# Shaping a minibinder for an SCP-2 family protein

An arginine stands out in this site, hydrogen bonding to three residues of the binder's backbone. It belongs to an SCP-2 sterol transfer family protein from an unclassified Pelotomaculum, the target of a 94-residue helical minibinder. All structures and binding outcomes here are computed predictions, untested by experiment.

Target sequence: MHPVNCDTASRLVGRERDLSGFDLFRFQKPGKKQVLATHLEITESLTVFKDNYNNNLRLKVMNRDWDRVVVIKATDIESLHTLTLWDGEVSLKEGASENPDLTVISDSETLADIFYGDIAPTEPYNNGTLRIMGSEDDIIRLDFISLMIWGE

Starting binder: MPMSKKEKKEKARKIRKIFLKAIKKLVKKYMKEVRKLLKKQPGYNPEASKLLAVALRKLEKLAVKAPPGDRKVLSAILDAYIAVAKVKDAVDAQ

Predicted starting complex, target first:
Amino acid sequence: MHPVNCDTASRLVGRERDLSGFDLFRFQKPGKKQVLATHLEITESLTVFKDNYNNNLRLKVMNRDWDRVVVIKATDIESLHTLTLWDGEVSLKEGASENPDLTVISDSETLADIFYGDIAPTEPYNNGTLRIMGSEDDIIRLDFISLMIWGE
Amino acid sequence: MPMSKKEKKEKARKIRKIFLKAIKKLVKKYMKEVRKLLKKQPGYNPEASKLLAVALRKLEKLAVKAPPGDRKVLSAILDAYIAVAKVKDAVDAQ
């Protein structure tokens, strides 16, 4: 393997300029628990999503035969959750399931914002911040479910 | 004025028919206009994409108004939504 191609330090310098402008630690001394609160915040956002789904009779009837396992992965904090859709209900657990039908991948803040309904998934999905692995039909259905929960 | 069981069933059947017809008319209307736009400009076509987005929003609005226990209506809306969304994805990939 040619070391010059693996030595891409010059390429890396061009990216960290946006990150080097952040000086959040000076204002967030007590906020050093942000990683733990961010994991908890994802759990809370997924709980809100789950409760809104389970209280929506139309969604439960519509998707009764759509049994799916959805893994939620927050890459920046290495956090994993599983939403299981089964017989018209959603349940939530910690950790990843082995053979998910769908995997939803983003940074923790984006995931929490999406599942709390604070932002639509559309722009993060289009710009690559949010990735969803799964069949096209399943991805579109998941988007439709989100719209029915948070749409007016 | 309370309705009998028979009257409730008959009304529910009429409502289902109205929704199924509305879904078909909505999809037919928007796809007709989208095909015209795509014929006029086969490549990059933001006007077609916008019209498809309107159709998707109208299908969502039908879903939130649909009878909550009517799986046939709800499934028809979902099937239409998936079909229209696939067309929009294809248009946007141009």

The arginine, Arg58, holds binder Ala63, Val64 and Ala66 where helix 2 turns into a loop. Binder helix 3 lies across the target's nonpolar Val61, Met62, Ile140 and Phe144. Each round makes one or two swaps in the incumbent, the best binder so far.

## Helix 2 and the nonpolar patch

Round 1 changes lysine 65 to proline, and the modelled interface deteriorates sharply. The lysine only grazes target Arg58, yet the variant cannot be placed reliably. Proline may distort the neighboring backbone that the arginine grips.

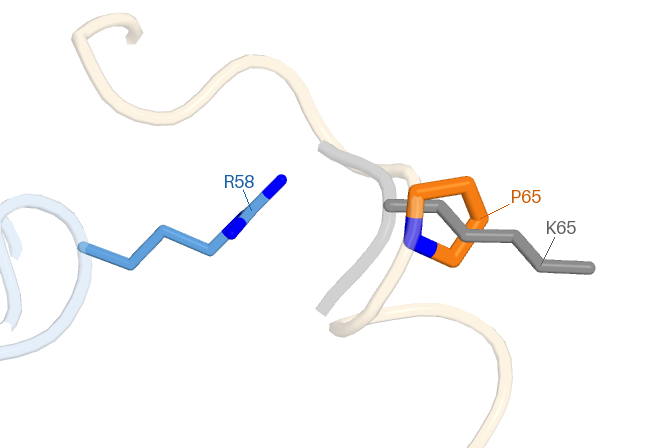
Lysine 65 to proline beside target Arg58, with the old side chain gray, the new one orange and the target blue. Throughout, dashed lines are the polar contacts of just the one model drawn; the description keeps to bonds found in a majority of the models.

Round 2 tries lysine 65 to glutamine, and predicted binding is greatly reduced, again without a dependable pose. Glutamine suits helices, so backbone distortion cannot account for both results. The lysine itself seems to matter, though its slight contact does not explain why.

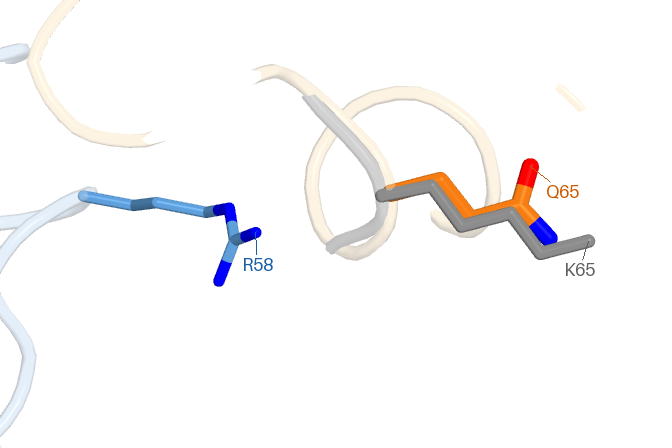
Lysine 65 to glutamine near target Arg58, overlaid on the earlier pose.

Round 3 pairs glutamate 60 to aspartate with lysine 86 to glutamine, giving what is expected to be a much weaker binder. In the incumbent, Glu60 rests on target Leu147, while Lys86 meets target Glu136 and forms a salt bridge with Asp137. The variant's placement is uncertain, and either the shorter reach or the lost charge could be responsible.

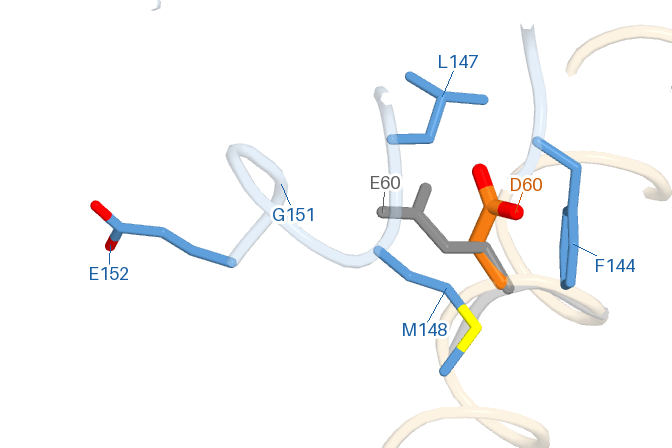
Glutamate 60 to aspartate, overlaid on the earlier pose near target Phe144, Leu147 and Met148.

Round 4 combines leucine 78 to glutamate and isoleucine 82 to tryptophan, and is computed to be highly unfavorable. Binder Leu78 nestles against target Met62, Arg141 and Phe144, whereas Ile82 only brushes target Asp137 and Ile140. No convincing complex emerges, perhaps because of buried charge, added bulk or both.

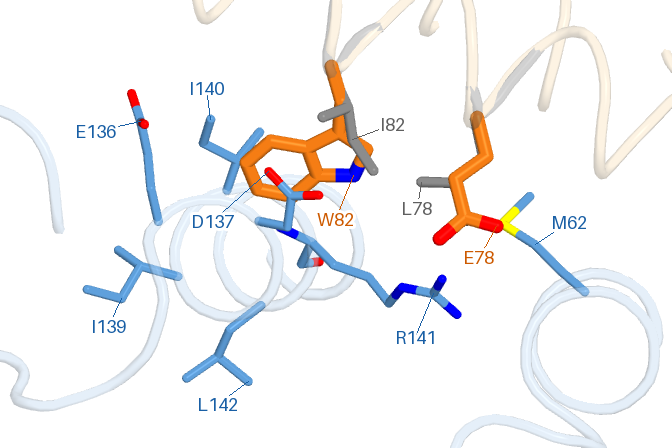
Leucine 78 to glutamate and isoleucine 82 to tryptophan, overlaid on the earlier pose near target Met62, Asp137, Ile140 and Arg141.

Round 5 swaps glutamate 60 to tyrosine, and predicted affinity increases. The pose shifts, and where glutamate leaned on target Leu147, tyrosine also reaches Phe144, Met148 and Glu152. An aromatic ring probably covers this largely nonpolar surface better than a carboxylate can. This design becomes the incumbent.

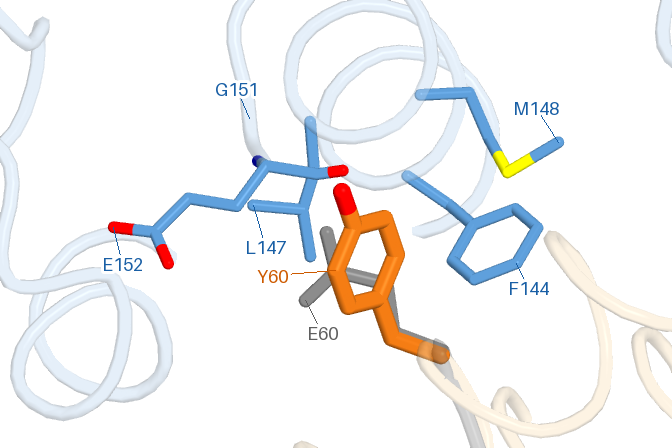
Glutamate 60 to tyrosine among target Phe144, Leu147, Met148 and Glu152, with the old binder overlaid on the new pose.

## Along the two contact helices

In round 6, aspartate 79 to asparagine reduces predicted binding. Neither side chain makes lasting contact with the target, but binder Tyr60 loses touch with target Phe144 and Glu152. The effect appears indirect, and Asp79 stays.

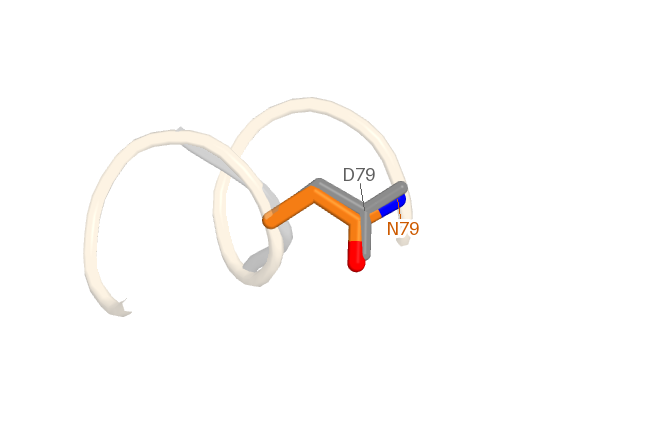
Aspartate 79 to asparagine, with no target residue near enough to draw.

Round 7 brings valine 64 to leucine and serine 75 to glutamine, and the modelled interface improves. Leucine keeps valine's backbone hydrogen bond to target Arg58 and its contact with Met148. Glutamine skims target Met62, as serine did, and now Arg141 too, while binder Tyr60 slips off target Phe144. These small changes neither explain the gain nor assign it to one swap. Both are carried forward.

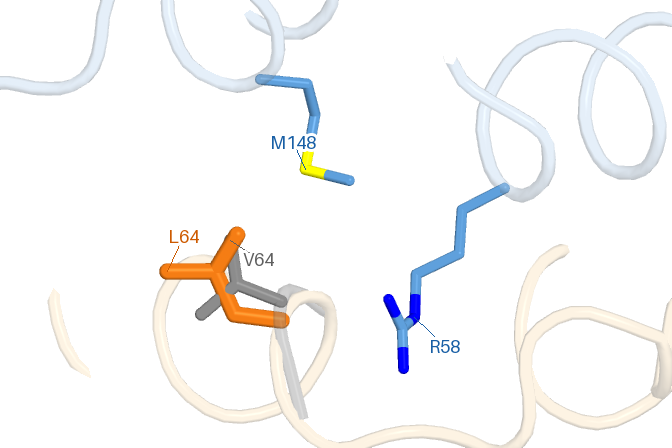
Valine 64 to leucine beside target Arg58 and Met148.

Round 8 changes tyrosine 60 to valine, and predicted affinity decreases. The incumbent's tyrosine covers target Leu147 and Met148, whereas valine meets Phe144 and Leu147. Binder Ile82 also loses its contact with target Asp137. Being nonpolar is apparently not enough here, and the ring's reach may be what counts.

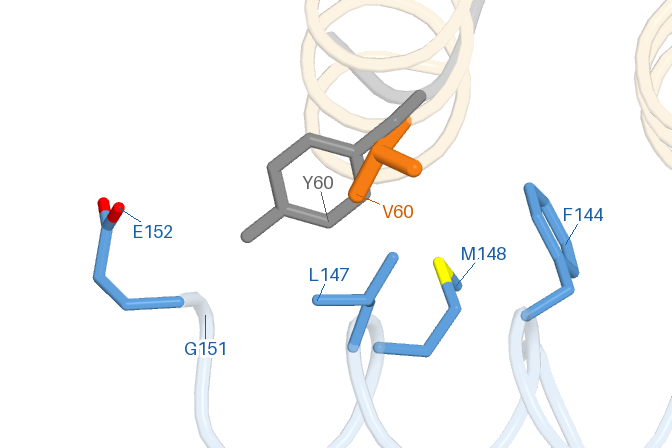
Tyrosine 60 to valine near target Phe144, Leu147 and Met148.

Leucine 74 to tryptophan, in round 9, is computed to be strongly unfavorable. The leucine fits among target Arg58, Val61 and Met62, and with tryptophan the binder finds no reliable placement. The double ring is probably too large for that space.

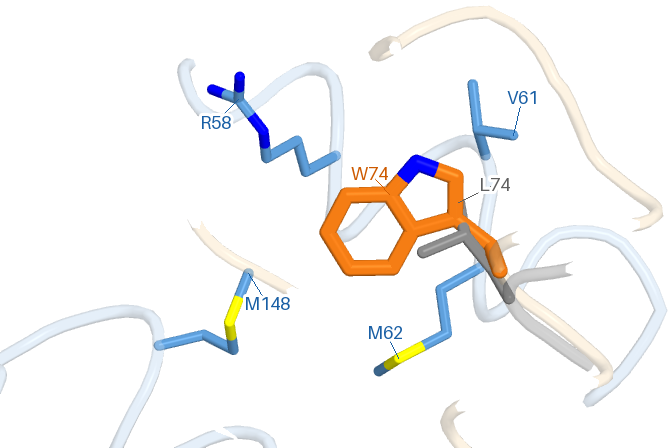
Leucine 74 to tryptophan among target Arg58, Val61, Met62 and Met148.

Round 10 couples arginine 71 to histidine with isoleucine 77 to arginine, and predicted affinity drops steeply. Binder Arg71 lies against target Val61 and pairs with Asp65, while Ile77 just reaches target Phe144. The variant has no trustworthy pose. Losing the salt bridge or putting charge near the phenylalanine could each contribute, and this round cannot separate them.

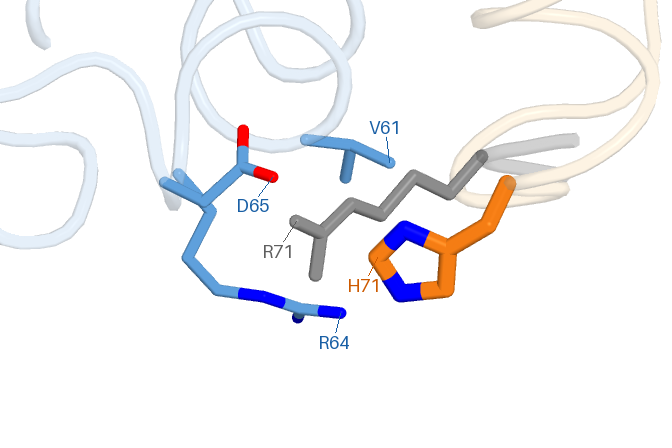
Arginine 71 to histidine, overlaid on the earlier pose near target Val61, Arg64 and Asp65.

## The charged rims and the binder loop

Round 11 swaps lysine 61 to histidine, leaving predicted binding essentially unchanged. A glancing contact with target Glu152 becomes a hydrogen bond. Such a bond may be worth little at the rim, where water competes for it, and the incumbent keeps its lysine.

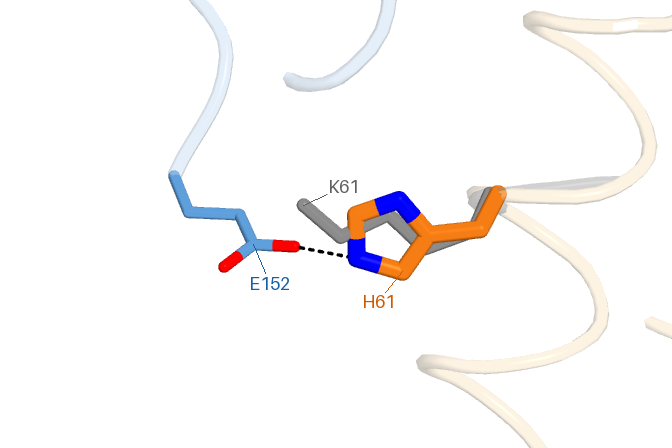
Lysine 61 to histidine beside target Glu152.

With arginine 57 to isoleucine and aspartate 70 to asparagine, the round 12 design is expected to be a weaker binder. Isoleucine still touches target Glu152 but cannot make arginine's salt bridge, and binder position 70 loses its faint contact with target Val61. The missing charge pair is a plausible cause, although neither swap is tested alone.

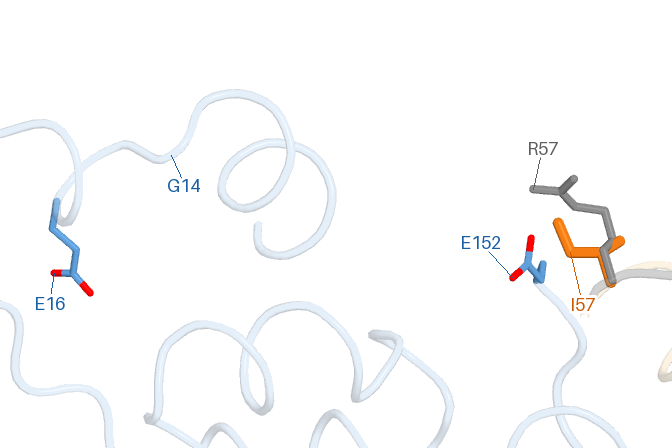
Arginine 57 to isoleucine near target Gly14, Glu16 and Glu152.

Round 13 changes proline 68 to asparagine, and the modelled interface deteriorates. Both residues sit against target Leu57 and Arg58, so the contacts offer no explanation. Proline's rigid ring may help hold the binder loop in shape.

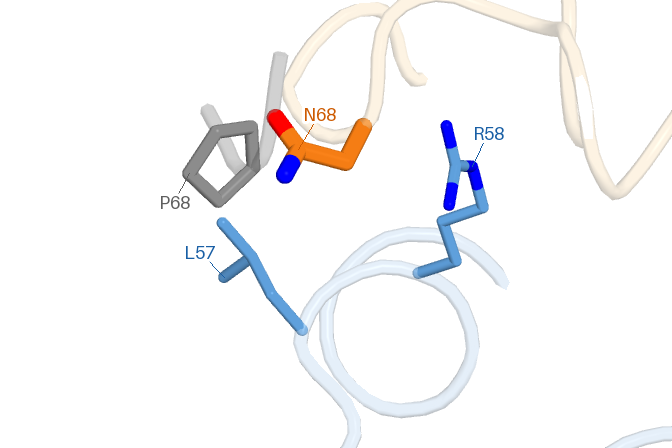
Proline 68 to asparagine against target Leu57 and Arg58.

Round 14 tries arginine 71 to glutamate, and predicted binding is improved. In a shifted pose, the glutamate retains contact with target Val61 and forms a salt bridge with target Arg64, replacing the old one to Asp65. Binder Tyr60 also regains target Phe144. Together these seem to outweigh having two negative charges close together, since Asp65 remains nearby. Glu71 joins the incumbent.

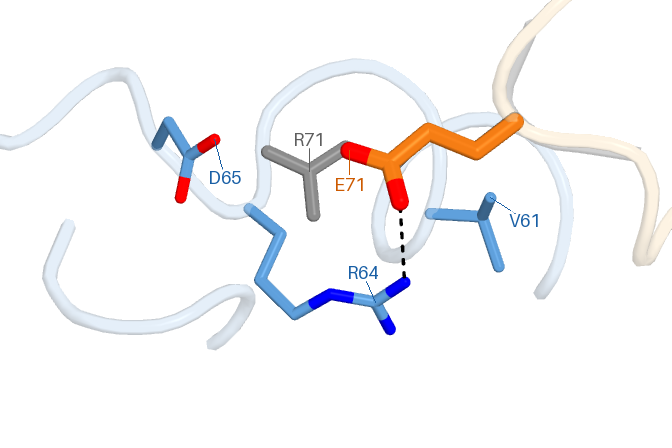
Arginine 71 to glutamate among target Val61, Arg64 and Asp65.

## From the outer scaffold to the middle of helix 3

Alanine 12 to glutamine, in round 15, leaves predicted affinity about level. Neither residue engages the target steadily from this spot in binder helix 1, and the swap is not kept.

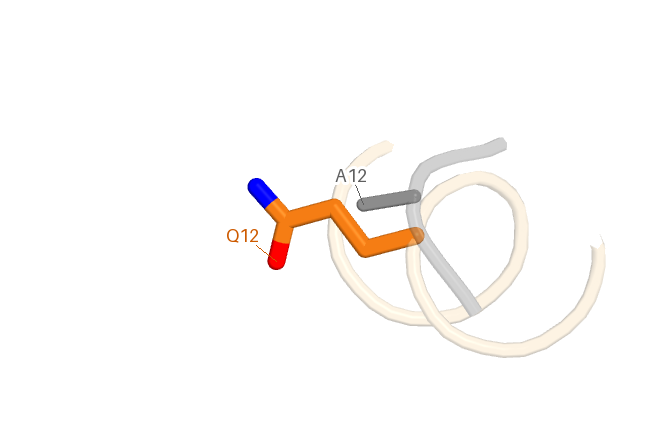
Alanine 12 to glutamine, with no target residue close enough to show.

Round 16 changes tyrosine 44 to glutamate and is computed to be roughly neutral. This loop position has no persistent target contact before or after. Elsewhere, binder Gln75 gains a hydrogen bond to the backbone of target Met62, without evident benefit. The incumbent stands.

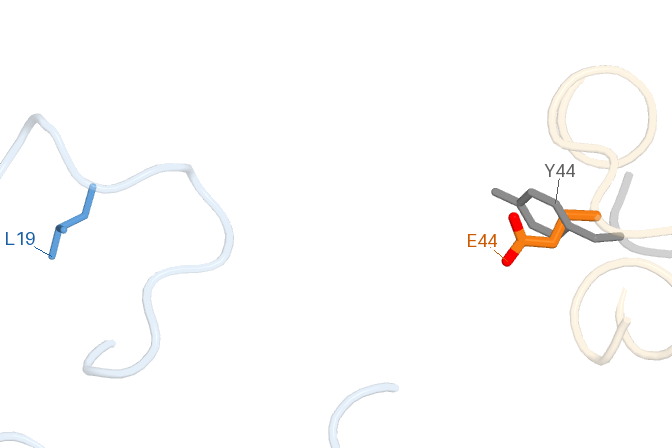
Tyrosine 44 to glutamate, shown with target Leu19.

Round 17 swaps leucine 78 to glutamine, and predicted binding is severely reduced. Leucine's contacts with target Met62, Arg141 and Phe144 give way to an unresolved pose. This single swap echoes the paired change in round 4 and suggests that the position rejects polar side chains even when they are uncharged.

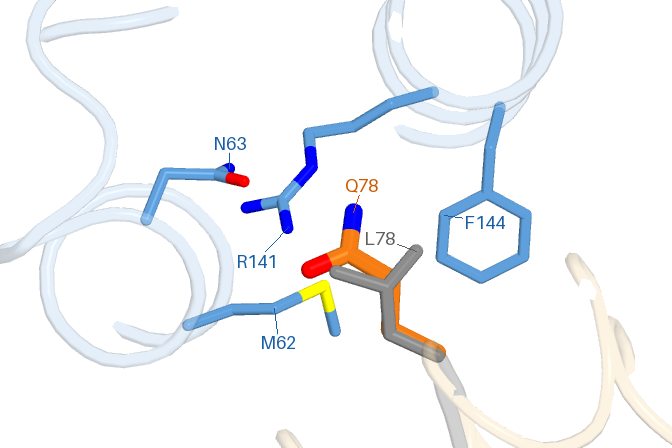
Leucine 78 to glutamine, overlaid on the earlier pose near target Met62, Asn63, Arg141 and Phe144.

## The interface as a whole

The best design is the incumbent from round 14, which is expected to be a much stronger binder than the start. It carries glutamate 60 to tyrosine, valine 64 to leucine, arginine 71 to glutamate and serine 75 to glutamine.

Final binder: MPMSKKEKKEKARKIRKIFLKAIKKLVKKYMKEVRKLLKKQPGYNPEASKLLAVALRKLYKLALKAPPGDEKVLQAILDAYIAVAKVKDAVDAQ

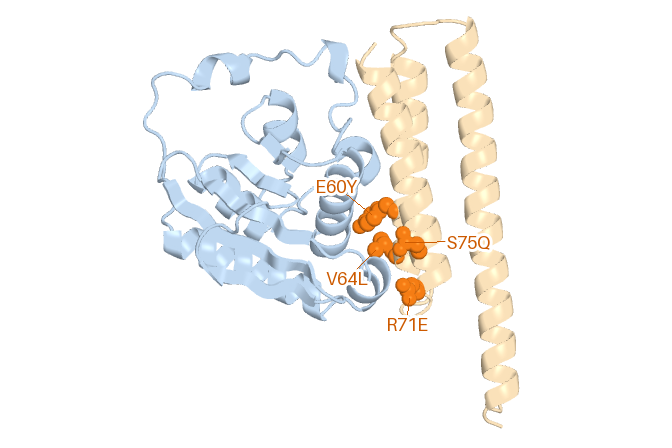
The final complex, with the target pale blue, the binder pale orange and side chains that differ from the start as orange spheres.

The predictions favor a binder that offers target Arg58 the backbone of positions 63, 64 and 66, with Lys65 and Pro68 retained around that turn. At the center they favor moderately sized nonpolar side chains: Leu74 against target Val61 and Met62, and Leu78 against target Met62 and Phe144. Tyrosine is the best residue tried at position 60, spanning target Phe144, Leu147 and Met148. Binder Tyr81 and Ala85 cover target Ile140, though neither is varied, and Leu64 and Gln75 are supported only as a pair.

Around the rim, the favored design pairs binder Glu71 with target Arg64, Lys86 with target Asp137 and Lys61 with target Glu152, although histidine serves about as well at 61. The predictions argue against a polar residue at 78, great bulk at 74, a small side chain at 60 and neutralizing binder Asp79. On the less certain evidence of paired swaps, they also favor keeping positive charges at 57 and 86 and leaving position 77 uncharged.